# A nanobody against an archaeal ArsR family regulator

The nanobody covers a mostly helical surface of an ArsR family transcriptional regulator from a Thermoprotei archaeon. One helix presents leucines, a tyrosine and a tryptophan, and a neighboring patch near the N-terminus mixes leucines with polar residues. All structures and binding effects described here come from computation, so however reasonable they look, they remain unmeasured predictions.

Target sequence: MSEEYSRLVGNIALREIINSLKSGEKTVNAIVEDLKKVSPSGITPLAVELYLWLLQQKGYVQAKGSGPNATYTITDKWKELESKAAK

Starting nanobody: QVQLQESGGGLVQPGGSLRLSCTASESIYRGYDIGWYRQISGKERELVARISKDGKRIDYSDSVKGRFTITRDNTKNTVYLQMNSLKRGDTAVYYCNAASYDDFDLSFIWGQGTQVTVSS

The predicted pose of the binder on its target:
Amino acid sequence: MSEEYSRLVGNIALREIINSLKSGEKTVNAIVEDLKKVSPSGITPLAVELYLWLLQQKGYVQAKGSGPNATYTITDKWKELESKAAK
Amino acid sequence: QVQLQESGGGLVQPGGSLRLSCTASESIYRGYDIGWYRQISGKERELVARISKDGKRIDYSDSVKGRFTITRDNTKNTVYLQMNSLKRGDTAVYYCNAASYDDFDLSFIWGQGTQVTVSS
């Protein structure tokens, strides 16, 4: 569990996507704008969507709706993982 | 070496069918989730369909549900996109994508794209 947390946050893109979602529900484009603030080289909306696919497969993020207006939130599963890693 | 080889695009009338193929090396085919994305002229590339490496999770965009089917053929290391009831709005360049997320060491591979044109 803590090993999985460490591997996830060790990927800068995954970490920053999670950090972006800590402030609330967001679309892909809103996440992209947050990531531009911390990485000037940027990440495309498509790459963010692919990372969100991974996070959804692991149960750490969930989507509401579909298409370009879908929004994403952090799940209780992620909060529990992060909480256990802090101990 | 080419890691993803797309084929099957072309010109078709509305209501027609096409089957796209994406063939990968054995290691990519078995280790990656594979999907189809498309870029409609003037728009950003968007999800069409994707299938997990174990074949158990499939996701379709709302615009293609009921018309398109994604499948894996393990004997040919190939993912197919069967496109039925094609509409002019399906005209796009279609890209195969392979995504690896084992151990969160993410890798994304894109094909070169294949043109699908639905013209009346």
């Amino acid at each position: 569990m803590s090993e999985e947390y460490s591997r996830l946050v060790g990927n800068i893109a995954l970490r920053e996507i999670i950090n972006s979602l800590k402030s609330g529900e967001k679309t892909v484009n809103a996440i992209v704008e947050d990531l531009k603030k911390v990485s000037p080289s940027g990440i495309t909306p498509l790459a963010v969507e692919l990372y969100l696919w991974l996070l959804q497969q692991k149960g750490y993020v969930q989507a509401k709706g579909s298409g370009p207006n879908a929004t994403y939130t952090i799940t209780d599963k992620w909060k529990e993982l992060e909480s256990k890693a802090a101990k | 070496q080419v890691q993803l080889q797309e084929s099957g695009g072309g010109l078709v009338q509305p209501g027609g069918s096409l089957r796209l193929s994406c063939t990968a090396s054995e290691s990519i085919y078995r280790g990656y989730d594979i999907g189809w994305y498309r870029q409609i002229s003037g728009k950003e590339r968007e999800l069409v369909a994707r299938i997990s490496k174990d074949g158990k999770r499939i996701d379709y965009s709302d615009s293609v549900k009921g018309r398109f089917t994604i499948t894996r053929d393990n004997t040919k290391n190939t993912v197919y996109l069967q496109m039925n009831s094609l509409k002019r709005g399906d005209t796009a360049v279609y890209y195969c994508n392979a995504a690896s997320y084992d151990d969160f060491d993410l890798s994304f591979i894109w094909g070169q794209g294949t043109q699908v044109t639905v013209s009346s």

Residues are numbered sequentially along each chain, without an antibody numbering scheme. Replacements are always in the binder, and each mutant is built from and compared with the baseline, the best design so far.

## CDR3 and CDR2 along the tryptophan helix

Q: In CDR3, Tyr101 rests against the target's Trp53 and Leu54, and Phe108 against its Leu50. What follows from Tyr101Asn together with Phe108Arg?

A: The mutant underperforms in silico, and no reliable bound structure emerges. Trading aromatic rings for polar or charged groups probably leaves this hydrophobic surface poorly covered, though neither replacement can be singled out.

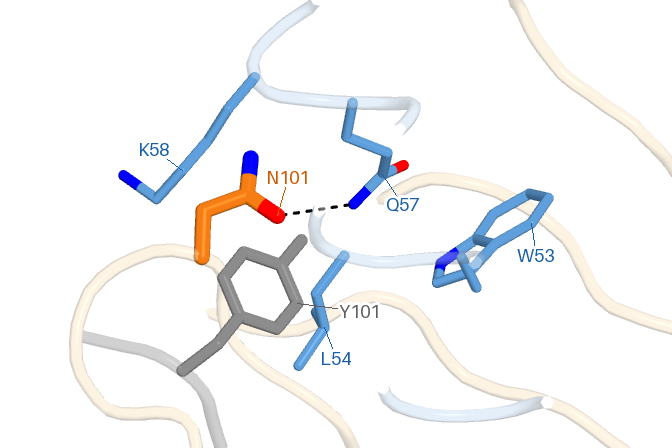
Tyr101Asn near target Trp53, Leu54, Gln57 and Lys58, with the old side chain gray, the new one orange and the target's residues blue. Throughout, dashed lines are the polar contacts of just the one model drawn; some don't hold up in repeat predictions, and the text doesn't count them.

Q: Arg50 and Asp59 of CDR2 both lie against the target's Trp53. How does Arg50Ala with Asp59Ile compare?

A: It is predicted to bind more weakly, and its placement is uncertain. An arginine can lay its long chain and positive tip along a tryptophan ring. Alanine cannot, which may explain the loss, although Ile59 could also contribute.

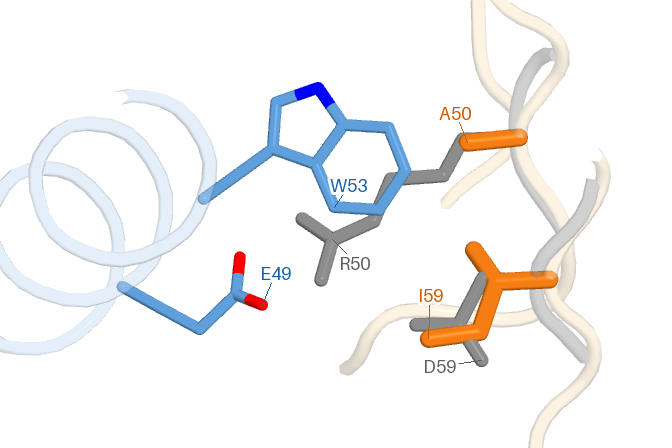
Asp59Ile and Arg50Ala, overlaid on the baseline pose, with target Glu49 and Trp53.

## CDR3 near Arg7 and Tyr51

Q: The binder's Asp103 leans on the target's Arg7 and forms a salt bridge with it. What does Asp103Thr do?

A: Predicted binding is about the same, so the baseline stays. Thr103 only grazes target Lys58, but the binder's Asp105 takes over the bridge to Arg7, which may compensate. Binder Tyr101 gains contact with Gln57, while Phe104 reaches Glu3 and loses Leu8, Leu14 and its backbone hydrogen bond to Asn11.

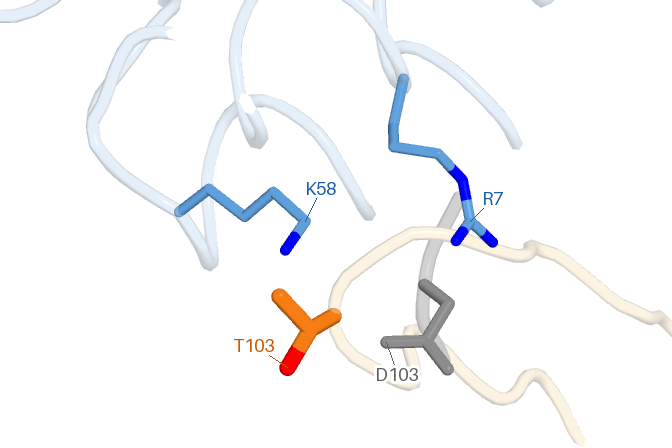
Asp103Thr with target Arg7 and Lys58.

Q: Leu106 of CDR3 sits against the target's Tyr51. What is the effect of Leu106Met?

A: The mutant performs on a par with the baseline in silico and is not kept. Met106 touches both Tyr51 and Leu54, and binder Tyr101 reaches Lys58, but Phe104 gives up Leu54. Hydrophobic contact seems to be redistributed with little net gain.

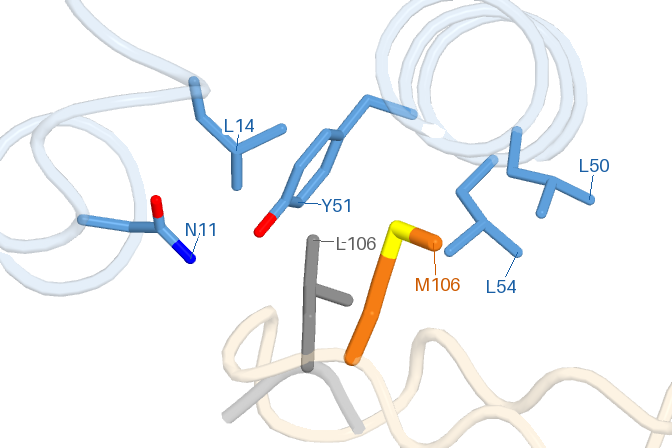
Leu106Met among target Asn11, Leu14, Leu50, Tyr51 and Leu54.

## Around Trp53

Q: Asp33 of CDR1 hydrogen-bonds to the target's Trp53, which Asp59 also contacts. What happens with Asp33Asn plus Asp59Asn?

A: Predicted binding hardly moves, and the baseline stands. Asn33 hydrogen-bonds to target Gln57 instead, and Asn59 only brushes Trp53. Elsewhere, binder Tyr101 gains Lys58, Arg57 leaves Trp53, and Phe104 loses Leu14 and its bond to Asn11. Neither negative charge appears essential when an amide of similar size stands in.

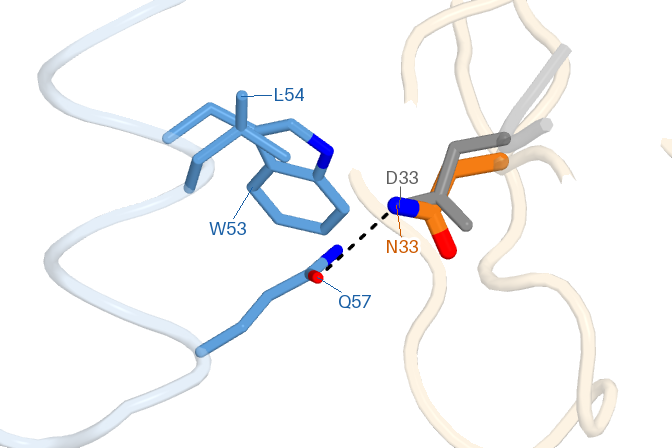
Asp33Asn with target Trp53, Leu54 and Gln57.

Q: Next to the bond between Asp33 and Trp53, the binder's Arg57 contacts the target's Trp53 and Gln57. How does Asp33Lys with Arg57Tyr fare?

A: Weaker binding is predicted, with no dependable pose. Lysine is longer than aspartate and cannot accept a hydrogen bond from the tryptophan, making it a plausible cause, but the effect of Tyr57 is not separated out.

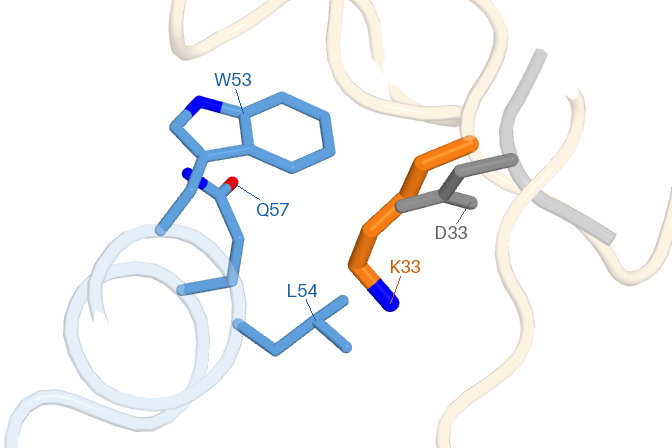
Asp33Lys with target Trp53, Leu54 and Gln57.

Q: The binder's Arg50 lies along the target's Trp53. What does Arg50Gly do on its own?

A: This mutant underperforms in silico and cannot be placed with confidence. Glycine leaves no side chain to cover the ring and may also loosen the binder's strand. Here the loss traces to position 50 alone.

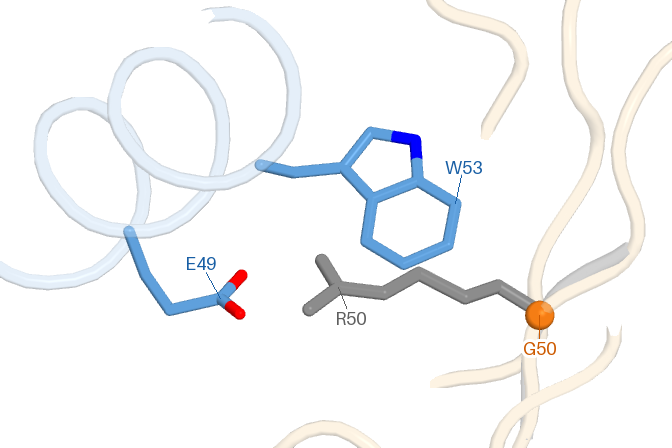
Arg50Gly, overlaid on the baseline pose, with target Glu49 and Trp53.

Q: What about Arg50Gln at that same contact with Trp53?

A: It is predicted to bind more weakly than the baseline, again without a trustworthy pose. Glutamine is fairly long and polar, but shorter than arginine and uncharged. Reach or positive charge may therefore matter beside Trp53 and the target's nearby Glu49.

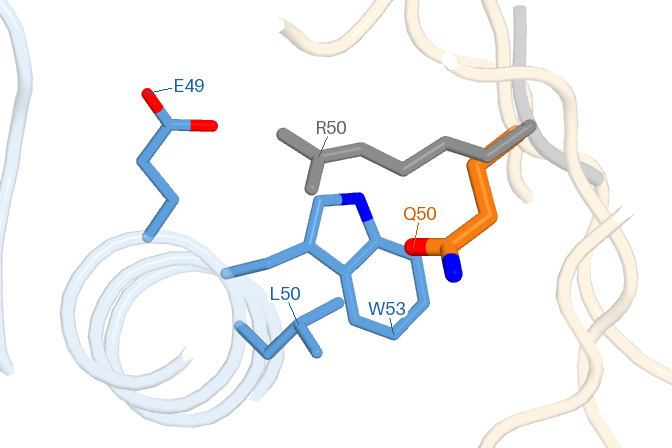
Arg50Gln with target Glu49, Leu50 and Trp53.

Q: Tyr101 of the binder covers parts of the target's Trp53 and Leu54. What results from Tyr101Asp?

A: The two designs come out about level in silico, so Tyr101 stays. Asp101 makes only glancing contact with Leu54, Gln57 and Lys58, and binder Phe104 loses Leu14, Leu54 and its bond to Asn11. These contacts do not explain the unchanged outcome. The ring is evidently dispensable here, which casts suspicion on Phe108Arg in the earlier pair without proving it responsible.

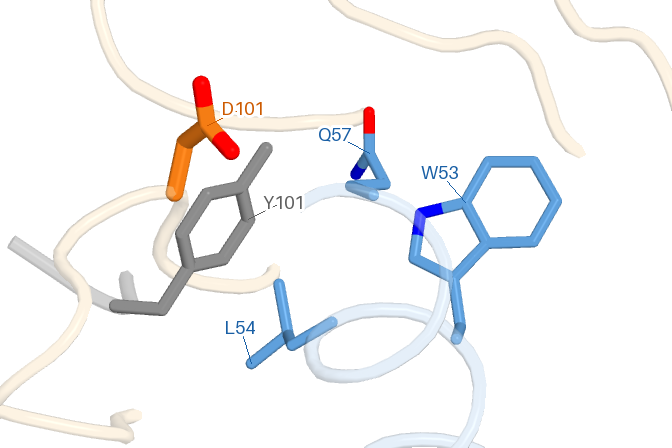
Tyr101Asp with target Trp53, Leu54 and Gln57.

Q: How does Arg50Pro, at the binder's contact with target Trp53, affect the design?

A: The prediction is for weaker binding, and the complex is poorly defined. Proline offers neither reach nor charge, and it may distort the strand because its backbone cannot donate a hydrogen bond.

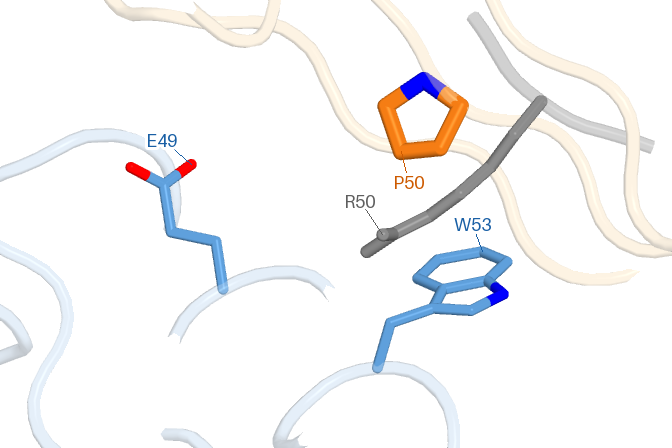
Arg50Pro with target Glu49 and Trp53.

Q: While Arg50 contacts the target's Trp53, Asn97 of CDR3 scarcely reaches its Leu50. What comes of Arg50Lys with Asn97Tyr?

A: The mutant is predicted to bind about as tightly as the baseline and is not carried forward. Lys50 keeps the Trp53 contact, and Tyr97 settles against Leu50. Lysine shares arginine's long chain and positive charge, which likely suits the site, although a gain from one replacement could mask a cost from the other.

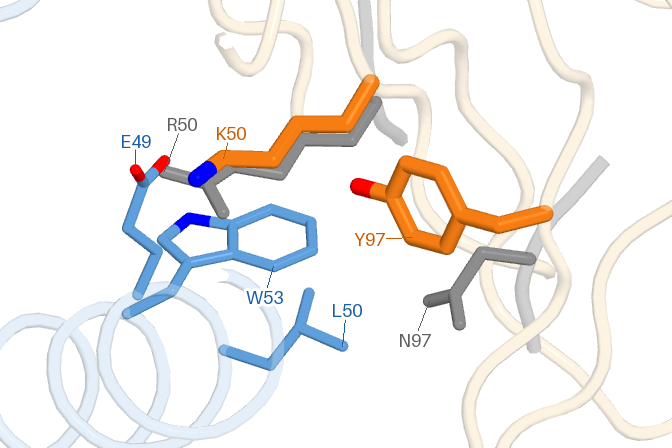
Arg50Lys and Asn97Tyr with target Glu49, Leu50 and Trp53.

Q: Arg50Phe changes the binder's contact with Trp53, and Asp103Gln changes its salt-bridge partner for Arg7. How does the pair perform?

A: It underperforms in silico, with no well-defined binding mode. Since position 103 tolerates threonine, Phe50 is the likelier cause. That would fit the pattern so far: every mutant without a positive charge at position 50 does worse.

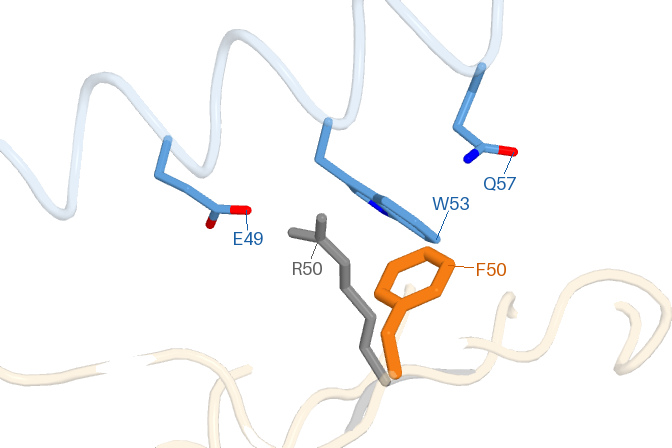
Arg50Phe, overlaid on the baseline pose, with target Glu49, Trp53 and Gln57.

## CDR3 and the target's leucines

Q: The binder's Phe104 contacts the target's Glu4, Arg7, Leu8, Leu14, Leu54 and Lys58, and its backbone hydrogen-bonds to Asn11. Phe108 rests on target Leu50. What do Phe104Met and Phe108Val do together?

A: The mutant outperforms the baseline in silico and takes its place. Met104 keeps Arg7, Leu8, Leu14, Lys58 and the Asn11 bond while giving up Glu4 and Leu54, and Val108 only skims Leu50. Contact lost does not explain a gain. Perhaps flexible methionine fits the patch more easily, or the smaller valine lets the loop settle, but the credit belongs to the pair.

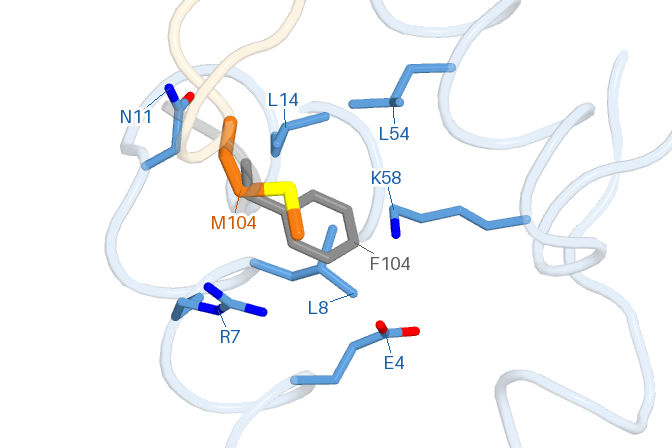
Phe104Met among target Glu4, Arg7, Leu8, Asn11, Leu14, Leu54 and Lys58.

Q: The binder's Asn97 is at the very edge of contact with the target's Leu50. What does Asn97Met do in this new baseline?

A: Tighter binding is predicted, and Met97 is carried forward. It lies against Leu50, where a nonpolar chain probably suits better than a short amide. Tyr97 also reaches this leucine without a net gain, but it comes with Lys50 and a different CDR3, so the two cannot be compared directly.

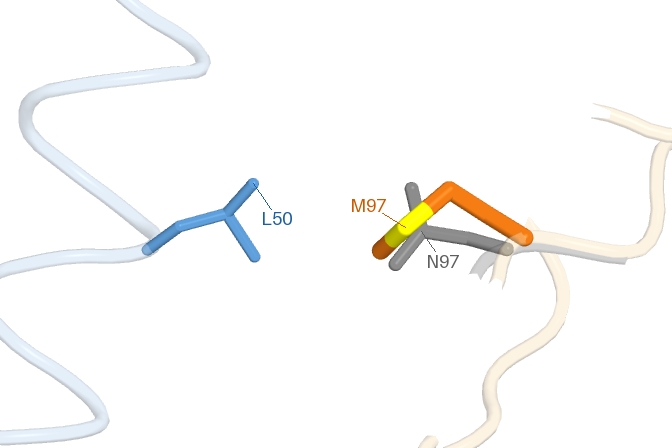
Asn97Met with target Leu50.

Q: Ala99 of CDR3 also touches the target's Leu50. What is the result of Ala99Met?

A: This mutant is predicted to bind more weakly, so Ala99 stays. Met99 contacts Leu50 and Trp53, and target Glu49 gains a hydrogen bond from binder Tyr37 and a salt bridge from Arg50. However, Glu49 also comes close to the like-charged Asp59. Binder Met97 loses Leu50, and hydrogen bonds disappear between Asp33 and target Gln57 and between Tyr101 and the Leu50 backbone. The larger side chain probably crowds a snug spot and displaces its neighbors.

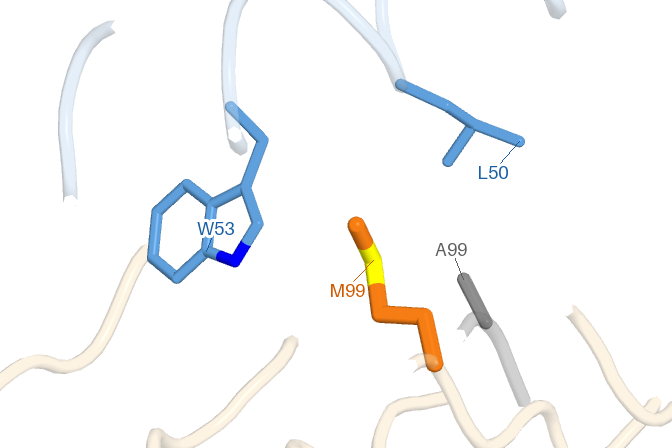
Ala99Met with target Leu50 and Trp53.

## CDR2 beside Gln57

Q: The binder's Arg57 lies against the target's Trp53 and Gln57. How does Arg57Phe compare?

A: It outperforms the baseline in silico and is kept. Phe57 touches the same residues, so the likely difference is chemical: a flat, nonpolar ring may cover them better, without the cost of partly burying a charge. This suggests that Lys33 is the main liability in the earlier pair with Tyr57, though tyrosine is never tried alone.

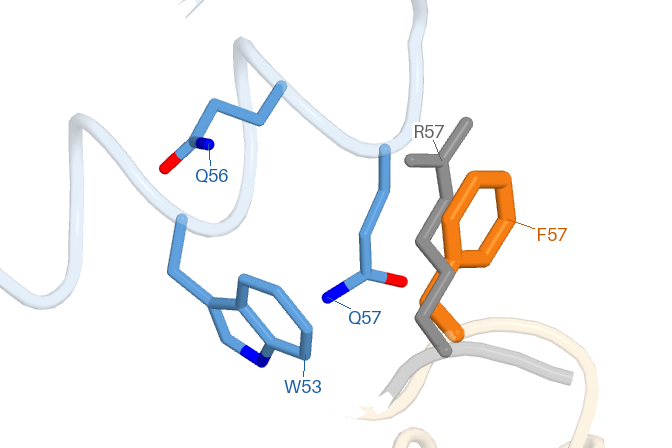
Arg57Phe with target Trp53, Gln56 and Gln57.

## The whole interface

The best design overall carries Arg57Phe, Asn97Met, Phe104Met and Phe108Val. It outperforms the starting nanobody in silico by a wide margin, and its interface is modelled with confidence.

Final nanobody: QVQLQESGGGLVQPGGSLRLSCTASESIYRGYDIGWYRQISGKERELVARISKDGKFIDYSDSVKGRFTITRDNTKNTVYLQMNSLKRGDTAVYYCMAASYDDMDLSVIWGQGTQVTVSS

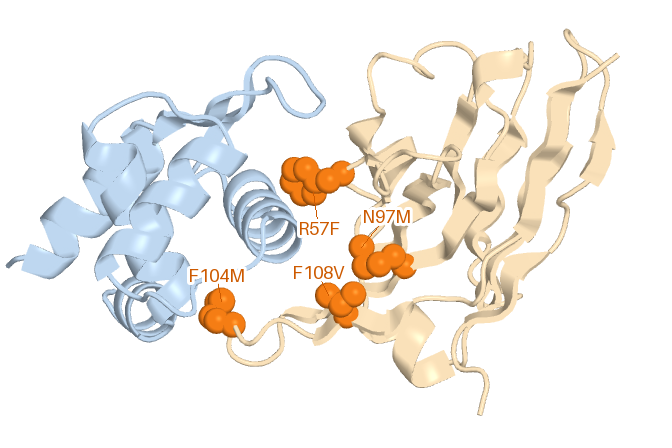
The final complex, with the target pale blue, the binder pale orange and side chains that differ from the start shown as orange spheres.

Around the target's Trp53, the predictions favor a long, positive side chain at binder position 50 and phenylalanine at 57. They also favor a short hydrogen-bonding residue at 33, where aspartate bonds to Trp53 and Gln57. Asp59 completes this group.

Over the target's Leu50, they favor methionine at 97 beside a small Ala99. Tyr101 and Leu106 cover Leu50 and Tyr51, although these positions tolerate aspartate and methionine, respectively. Met104, favored in combination with Val108, fits against target Arg7, Leu8, Asn11 and Leu14, and its backbone bonds to Asn11 and Tyr51. In the framework, Tyr37 and Trp110 cover target Leu46 and Asp62 bonds to Ser66, but no mutant tests these positions.

The predictions argue against uncharged residues at 50 and bulk at 99 and, less firmly because they come with other replacements, against lysine at 33 and arginine at 108. On this surface, nonpolar side chains that fit without displacing their neighbors appear to serve a binder better than an added salt bridge.